# Substitutions in an antibody Fv against a Rhodococcus DUF7264 domain-containing protein

Target, the Rhodococcus DUF7264 domain-containing protein: MADALNDTKKIVRPLELTRGEDFQLIVRPQSGLFQTGTTARIDFFTDPDAGSVTASWSASVSTAQAVWKVESEVADLVKVGTAYLLYFSFPGSPRIDFCRAYGNVVRAQPRSKIS

Starting Fv, numbered sequentially along each chain: VH: QVQLQESGPGLVKPSETLSLTCTVSGGSISSRNVAHGWIRQPPGKGLEWIGSINYSGTTYYNPSLKSRVTISVDTSKNQFSLKMNSMTAADTAVYYCARGAEILYGYDGSLTGHLFAYWGQGTLVTVSS VL: QSALTQPPSVSGAPGQRVAISCTGSSANIGGGFPVHWYQQLPRTAPKLLIYGNSLRYSGVPDRFSGSQSGTSASLVITGLQPEDEADYFCQSLDSSGNSQVFGTGTKVTVL

This is the structural model for those sequences.
Amino acid sequence: MADALNDTKKIVRPLELTRGEDFQLIVRPQSGLFQTGTTARIDFFTDPDAGSVTASWSASVSTAQAVWKVESEVADLVKVGTAYLLYFSFPGSPRIDFCRAYGNVVRAQPRSKIS
Amino acid sequence: QVQLQESGPGLVKPSETLSLTCTVSGGSISSRNVAHGWIRQPPGKGLEWIGSINYSGTTYYNPSLKSRVTISVDTSKNQFSLKMNSMTAADTAVYYCARGAEILYGYDGSLTGHLFAYWGQGTLVTVSS
Amino acid sequence: QSALTQPPSVSGAPGQRVAISCTGSSANIGGGFPVHWYQQLPRTAPKLLIYGNSLRYSGVPDRFSGSQSGTSASLVITGLQPEDEADYFCQSLDSSGNSQVFGTGTKVTVL
Repeated sequence: MADALNDTKKIVRPLELTRGEDFQLIVRPQSGLFQTGTTARIDFFTDPDAGSVTASWSASVSTAQAVWKVESEVADLVKVGTAYLLYFSFPGSPRIDFCRAYGNVVRAQPRSKIS
Repeated sequence: QVQLQESGPGLVKPSETLSLTCTVSGGSISSRNVAHGWIRQPPGKGLEWIGSINYSGTTYYNPSLKSRVTISVDTSKNQFSLKMNSMTAADTAVYYCARGAEILYGYDGSLTGHLFAYWGQGTLVTVSS
Repeated sequence: QSALTQPPSVSGAPGQRVAISCTGSSANIGGGFPVHWYQQLPRTAPKLLIYGNSLRYSGVPDRFSGSQSGTSASLVITGLQPEDEADYFCQSLDSSGNSQVFGTGTKVTVL
């Protein structure tokens, strides 16, 4: 499976972060290419009831892939358990926004991986 | 460790242009999801945001200052700069450069917040004849 | 530029609790834009203290806490220490100008 995020309308998946490390993620289209002018973003919410965005990470989008590279100085601001929404915005009048994934932040390699 | 350092003249004559530069070390001016800004503080007074520039080169300005402010980057030197025209005595202040996360609001990202986690030491700019 | 309103000063003895209010409008804090707090020690640059209404920046003691409700935010310092004597500024996005706005600042005095 080349890109699980393109297989369904929405994917519930934890987002793994490691303190002190850069975050990297690549998302590819299931088939074909991303339309020119496509953008992608991950938004983070610390208050799910109020929907307040506390961080937002834009991808570098080419026709082949969307790439997130987020330096640890920014990624470390996001706390464990923070809700996230990954979405694509496609060109149009108006633009079409589409949620690909959501879930909560977890830390990779906790001392015991105990939830 | 990200560090910021302001440089430029401490004295400017009325009606002339202020030019300040901020050198960033320990981090890239072009880091994604990061913005760099200028904030000033008149002696004994509060903080006033002048403007910001983000990783893609988009600029944001305080509406009350926008007509006379330009913020730019020089990626080869890892620097960003402030130019402010038509200086008056009211512009006498400590000028800070700062850096931190950019936060986009709404699905279209049309509203943009800037968080300033790193600050320079500040440089006093006095406007006098 | 419009500023967020803070009391000019608050004071307390060592070990006491002080609270600093930050009042805005529906265009900023009331619009759901998180409040950040900065501490400025005398003759130094501001430093980030609280971000996203209530998240402590790295190295900030847990005696500092932040909250937001309606069009206002609050910074609370418990167990007040002499080194907490400083100016404190809130900040939020203002949607009317797509601009960063700071509060008027509060001097905390430790008696």

All structures were computer models, and the binding outcomes drawn from them were predictions, not measurements.

## Round 1: VH I103N

The substitution I103N, in CDR-H3 of VH, was predicted to destabilize the complex. Isoleucine had rested against target V53, T54 and A55. Asparagine kept only A55 and added a hydrogen bond to the backbone of target S56, while VH L104 lost contact with target R41. The polar bond apparently did not repay the lost packing, and the starting design remained the template.

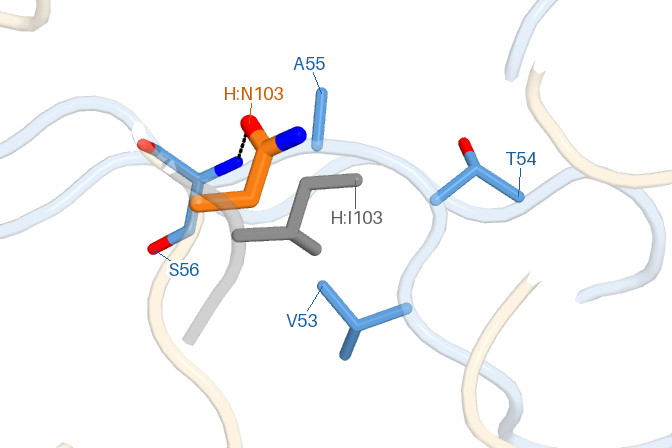
VH I103N beside target V53, T54, A55 and S56, with the old side chain gray, the new one orange and target residues blue. Only one of the repeated predictions is pictured each time, with dashes for its possible hydrogen bonds; the discussion ignores those that don't recur across predictions.

## Round 2: VH D108W, VH Y118E and VL R56Q

Together, VH D108W and Y118E in CDR-H3 and VL R56Q in CDR-L2 were predicted to destabilize the complex severely. VH D108 had only grazed target R41, as VL R56 had target K79, while VH Y118 lay against target E73. Glutamate at VH 118 may have repelled E73, but the variant gave no reliable model, and no substitution could be singled out.

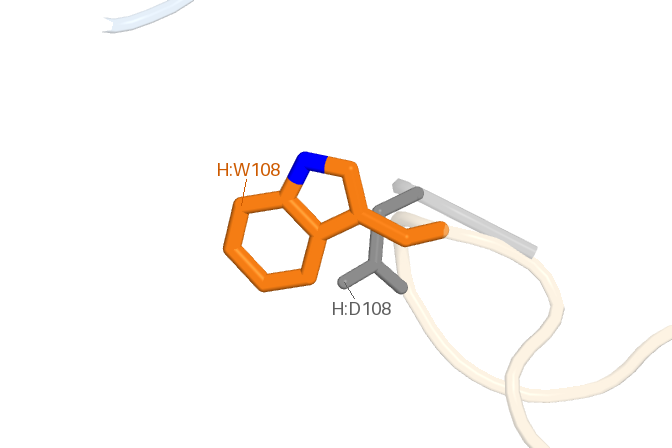
VH D108W, with no target residue near enough to be drawn.

## Round 3: VL L55N

With VL L55N, in CDR-L2, the prediction was a strongly destabilized complex. Leucine had leaned on K79 in a target loop, and without it the Fv could not be placed with confidence. Lysine has a long hydrocarbon stem, which plausibly suited leucine better than a polar amide.

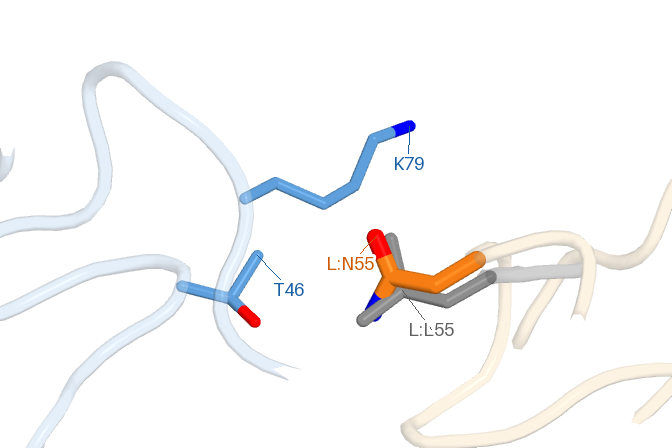
VL L55N near target T46 and K79.

## Round 4: VH G100A, VH Y107R and VL Y57F

Together, VH G100A and Y107R in CDR-H3 and VL Y57F in CDR-L2 were predicted to stabilize the complex. At VH 107, packing against target D97 became a salt bridge. VL F57 preserved the tyrosine's contact with target L77, and VH 100 had no lasting target contact before or after. The charge pair was a plausible source of the gain, although its effect was not isolated. All three substitutions entered the template.

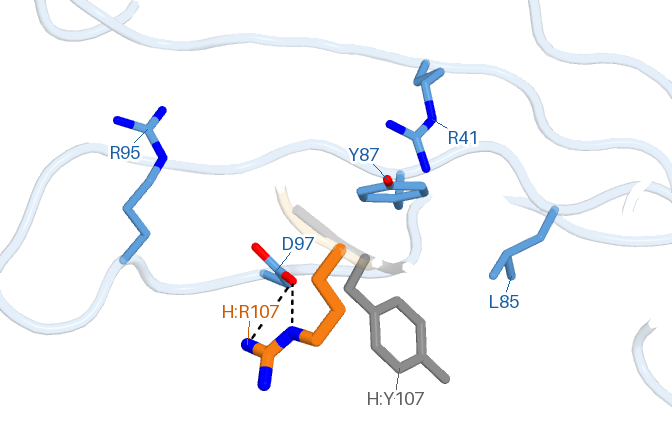
VH Y107R among target R41, L85, Y87, R95 and D97.

## Round 5: VH I103N

On the new template, VH I103N was predicted to destabilize the complex sharply. Asparagine gave up target T54, kept A55 and hydrogen-bonded to the S56 backbone. VH N33 shifted its hydrogen bond from the backbone of target S58 to the side chain, which VH Y55 also engaged. Extra polar contacts again seemed a poor exchange for a branched hydrophobic group on this strand.

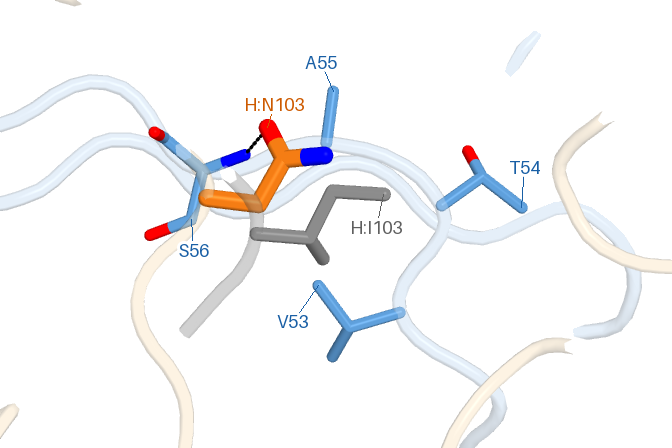
VH I103N alongside target V53 through S56.

## Round 6: VH R32S, VH I103N and VL L55N

Combining VH R32S in CDR-H1 with VH I103N and VL L55N was predicted to destabilize the complex greatly. In the template, VH R32 had lain along target S58 to S60 and hydrogen-bonded to the A59 backbone, VH I103 had covered target T54 and A55, and VL L55 had met target K79. No dependable binding geometry emerged. Each asparagine had been unfavorable alone, so the round revealed little about R32S.

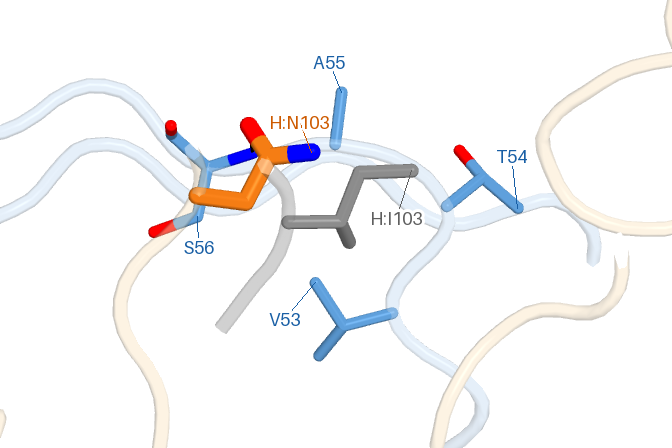
The VH I103N site with target V53, T54, A55 and S56.

## Round 7: VH A117Y

The CDR-H3 substitution VH A117Y was predicted to stabilize the complex. Alanine had made no persistent target contact, whereas tyrosine reached a target helix, settling against E73 and V74 and hydrogen-bonding to E73. Its ring probably filled unused space, with the hydroxyl suiting the acidic neighbor. Y117 was carried forward.

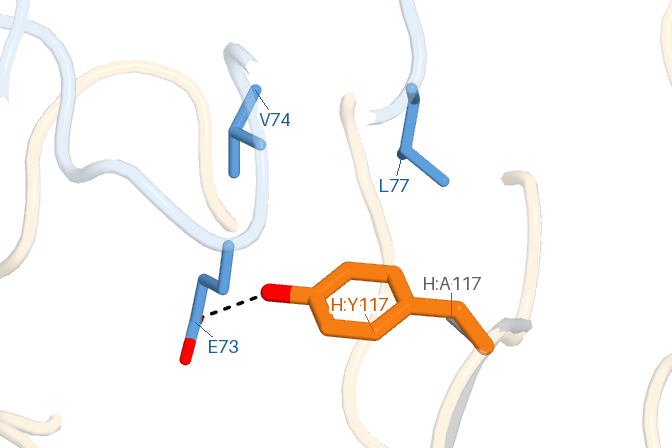
VH A117Y beside target E73, V74 and L77.

## Round 8: VH I103N

When VH I103N was made in the template carrying VH Y117, a large destabilization was predicted. Packing on target T54 was again traded for a bond to the S56 backbone. VH N33 gained a hydrogen bond to target S58 and VH A101 touched target V74, but VH R99 and Y117 both lost their polar links to target E73. The disturbance thus appeared to spread from strand to helix.

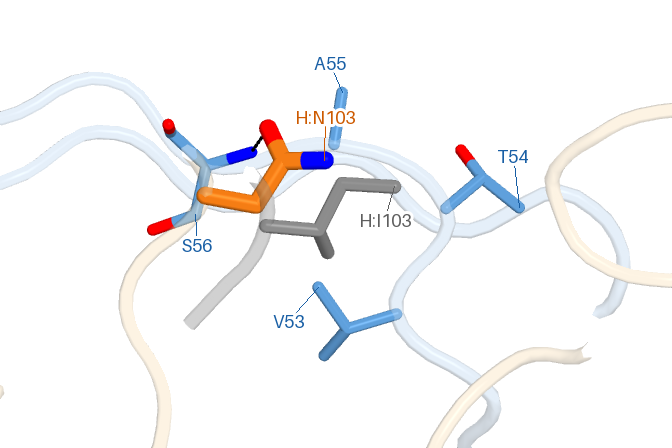
VH I103N and the target segment V53 to S56.

## Round 9: VH L104P

In CDR-H3, VH L104P was predicted to destabilize the complex. Leucine had pressed against target R41, and its backbone had hydrogen-bonded to target S56. Proline merely rested on S56. Its rigid ring and missing amide hydrogen probably made it a poor partner for the strand, despite new hydrogen bonds from VH R32, N33 and Y55 to target S58.

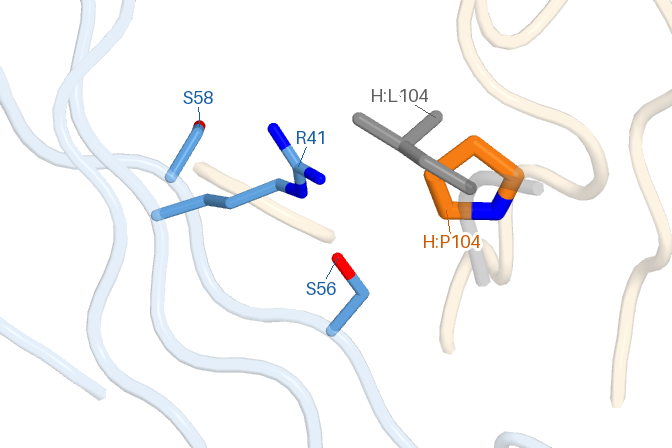
VH L104P with target R41, S56 and S58.

## Round 10: VH G106L

Destabilization was the prediction for VH G106L, also in CDR-H3. The glycine backbone had hydrogen-bonded to target R41, which leucine only brushed. Among other shifts, VH R99 lost its salt bridge to target E73, and VH Y117 moved its hydrogen bond from target E73 to E71. Glycine may have allowed a loop shape that a bulky residue could not adopt.

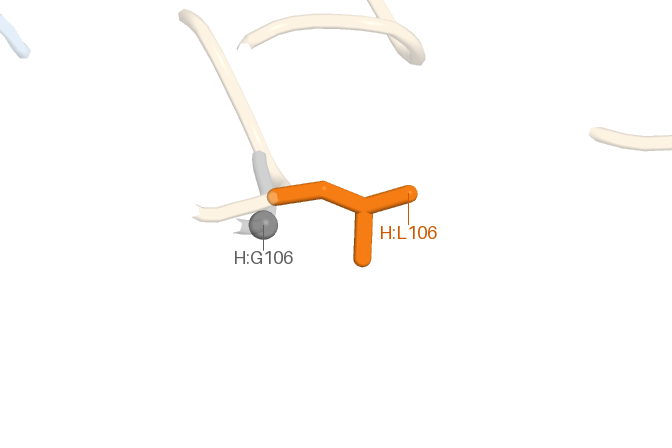
VH G106L, with no target residue within drawing distance.

## Round 11: VH N33Q, VH R99H and VL P34R

VH N33Q in CDR-H1, VH R99H in CDR-H3 and VL P34R in CDR-L1 were jointly predicted to destabilize the complex severely. VH N33 had sat against target W57, VH R99 had formed salt bridges with target E71 and E73, and VL P34 had touched target S52. A shorter, mostly neutral histidine was unlikely to preserve those bridges, but no trustworthy structure resulted and the three effects could not be separated.

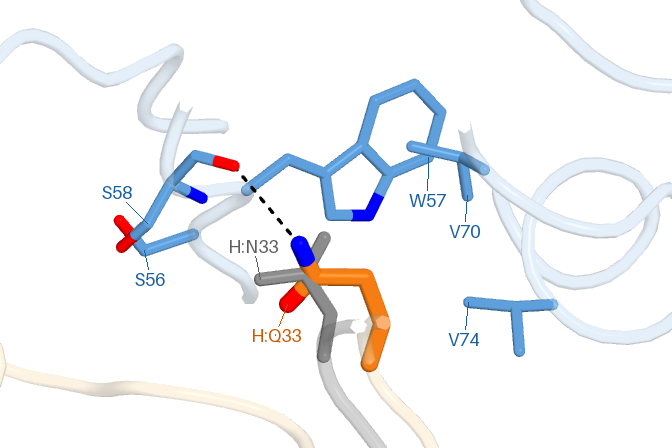
VH N33Q near target S56, W57, S58, V70 and V74.

## Round 12: VL Y51N

The framework substitution VL Y51N was predicted to destabilize the complex. Like tyrosine, asparagine contacted target L77 and hydrogen-bonded to its backbone, so the local contacts did not explain the result. The cost may have arisen elsewhere: despite some new packing, VH R99 and Y117 lost their polar links to target E73, and VL R56 lost a backbone hydrogen bond to target K79.

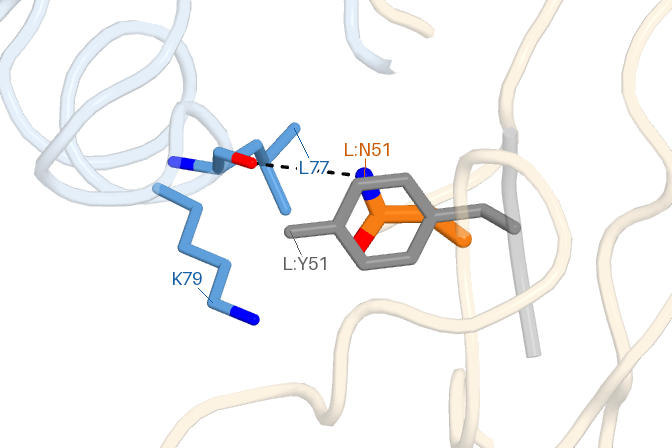
VL Y51N beside target L77 and K79.

## Round 13: VL Y51I

At the same position, VL Y51I led to a predicted destabilization. Isoleucine stayed against target L77, now joined by VH Y117, but could not hydrogen-bond to its backbone. Since neither the polar nor the aliphatic replacement matched tyrosine, the site seemed to favor a large ring and a hydroxyl together.

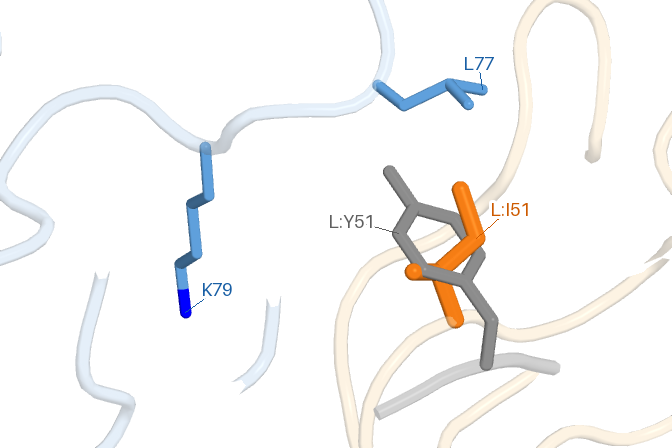
VL Y51I next to target L77 and K79.

## Round 14: VH R32S

On its own, VH R32S in CDR-H1 was predicted to stabilize the complex. Arginine had hydrogen-bonded to the backbone of target S58 and A59 and lain against S60, whereas serine only skimmed target S58 and K69. These contacts did not explain the gain, though serine may have avoided the cost of immobilizing a long, charged side chain. S32 joined the template, its benefit probably having been masked in round 6.

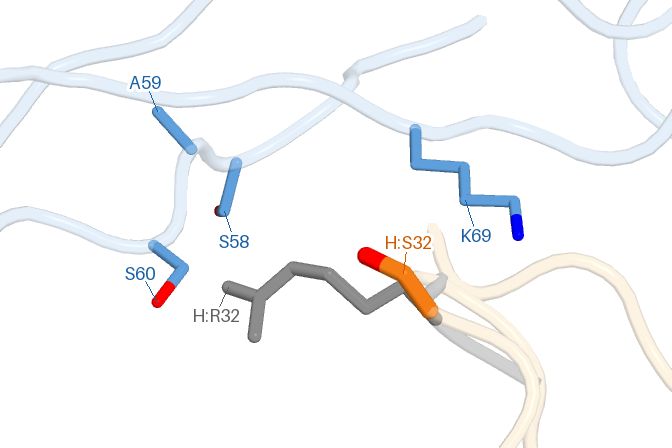
VH R32S with target S58, A59, S60 and K69.

## Round 15: VH G57R, VH I103N and VL L55N

For VH G57R in CDR-H2 combined with VH I103N and VL L55N, strong destabilization was predicted. Neither residue at VH 57 engaged the target consistently. VH N103 kept target A55 but lost T54, and VL N55 scarcely reached target K79. Their neighbors also let go, VH L104 of target R41 and S56, and VL R56 of its bond to target K79. Earlier rounds made the asparagines the likely cause, leaving the effect of G57R unknown.

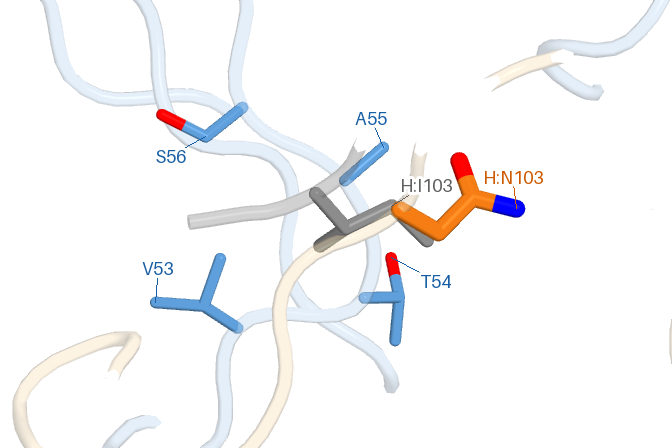
VH I103N next to target V53, T54, A55 and S56.

## The resulting design and the target's preferences

The best design carried VH R32S, G100A, Y107R and A117Y with VL Y57F, and was predicted to form a far more stable complex than the starting Fv.

Its sequence: VH: QVQLQESGPGLVKPSETLSLTCTVSGGSISSSNVAHGWIRQPPGKGLEWIGSINYSGTTYYNPSLKSRVTISVDTSKNQFSLKMNSMTAADTAVYYCARAAEILYGRDGSLTGHLFYYWGQGTLVTVSS VL: QSALTQPPSVSGAPGQRVAISCTGSSANIGGGFPVHWYQQLPRTAPKLLIYGNSLRFSGVPDRFSGSQSGTSASLVITGLQPEDEADYFCQSLDSSGNSQVFGTGTKVTVL

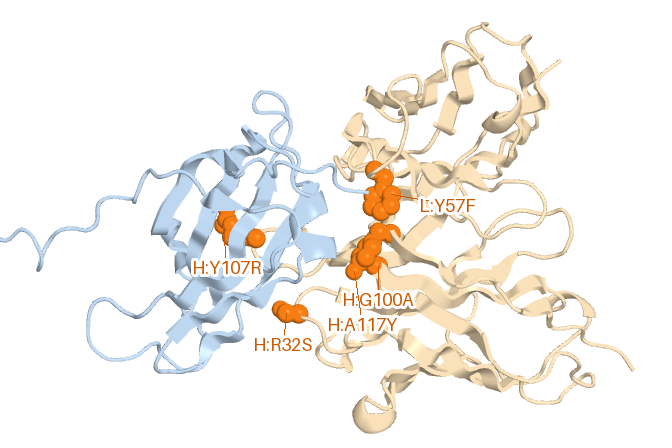
The whole complex, with the target pale blue, the Fv pale orange and side chains that differ from the start as orange spheres.

Along the target's strands, the predictions favored hydrophobic side chains on a backbone free to hydrogen-bond. In the confidently modeled final interface, VH I103 covered target T54 and A55, VH Y105 met adjoining V53, VH L104 engaged target R41 and S56, and VH G106 bonded to R41. VH N33 added contacts with target W57 and S58.

Around the target's helix, they favored polar and positive partners for E71 (VH S31 and R99), aromatic rings against V74 and L77 (VH Y117, VL Y51 and VL F57), and leucine against K79 (VL L55). Serine was preferred to arginine at VH 32. The case for VH R107 was less certain, since it arrived with other substitutions and its salt bridge to target D97 was not among the final contacts.

The predictions disfavored asparagine at VH 103 or VL 55, proline at VH 104, a bulky leucine at VH 106 and smaller replacements for VL Y51. Added hydrogen bonds to the target's strand did not make up for lost hydrophobic packing.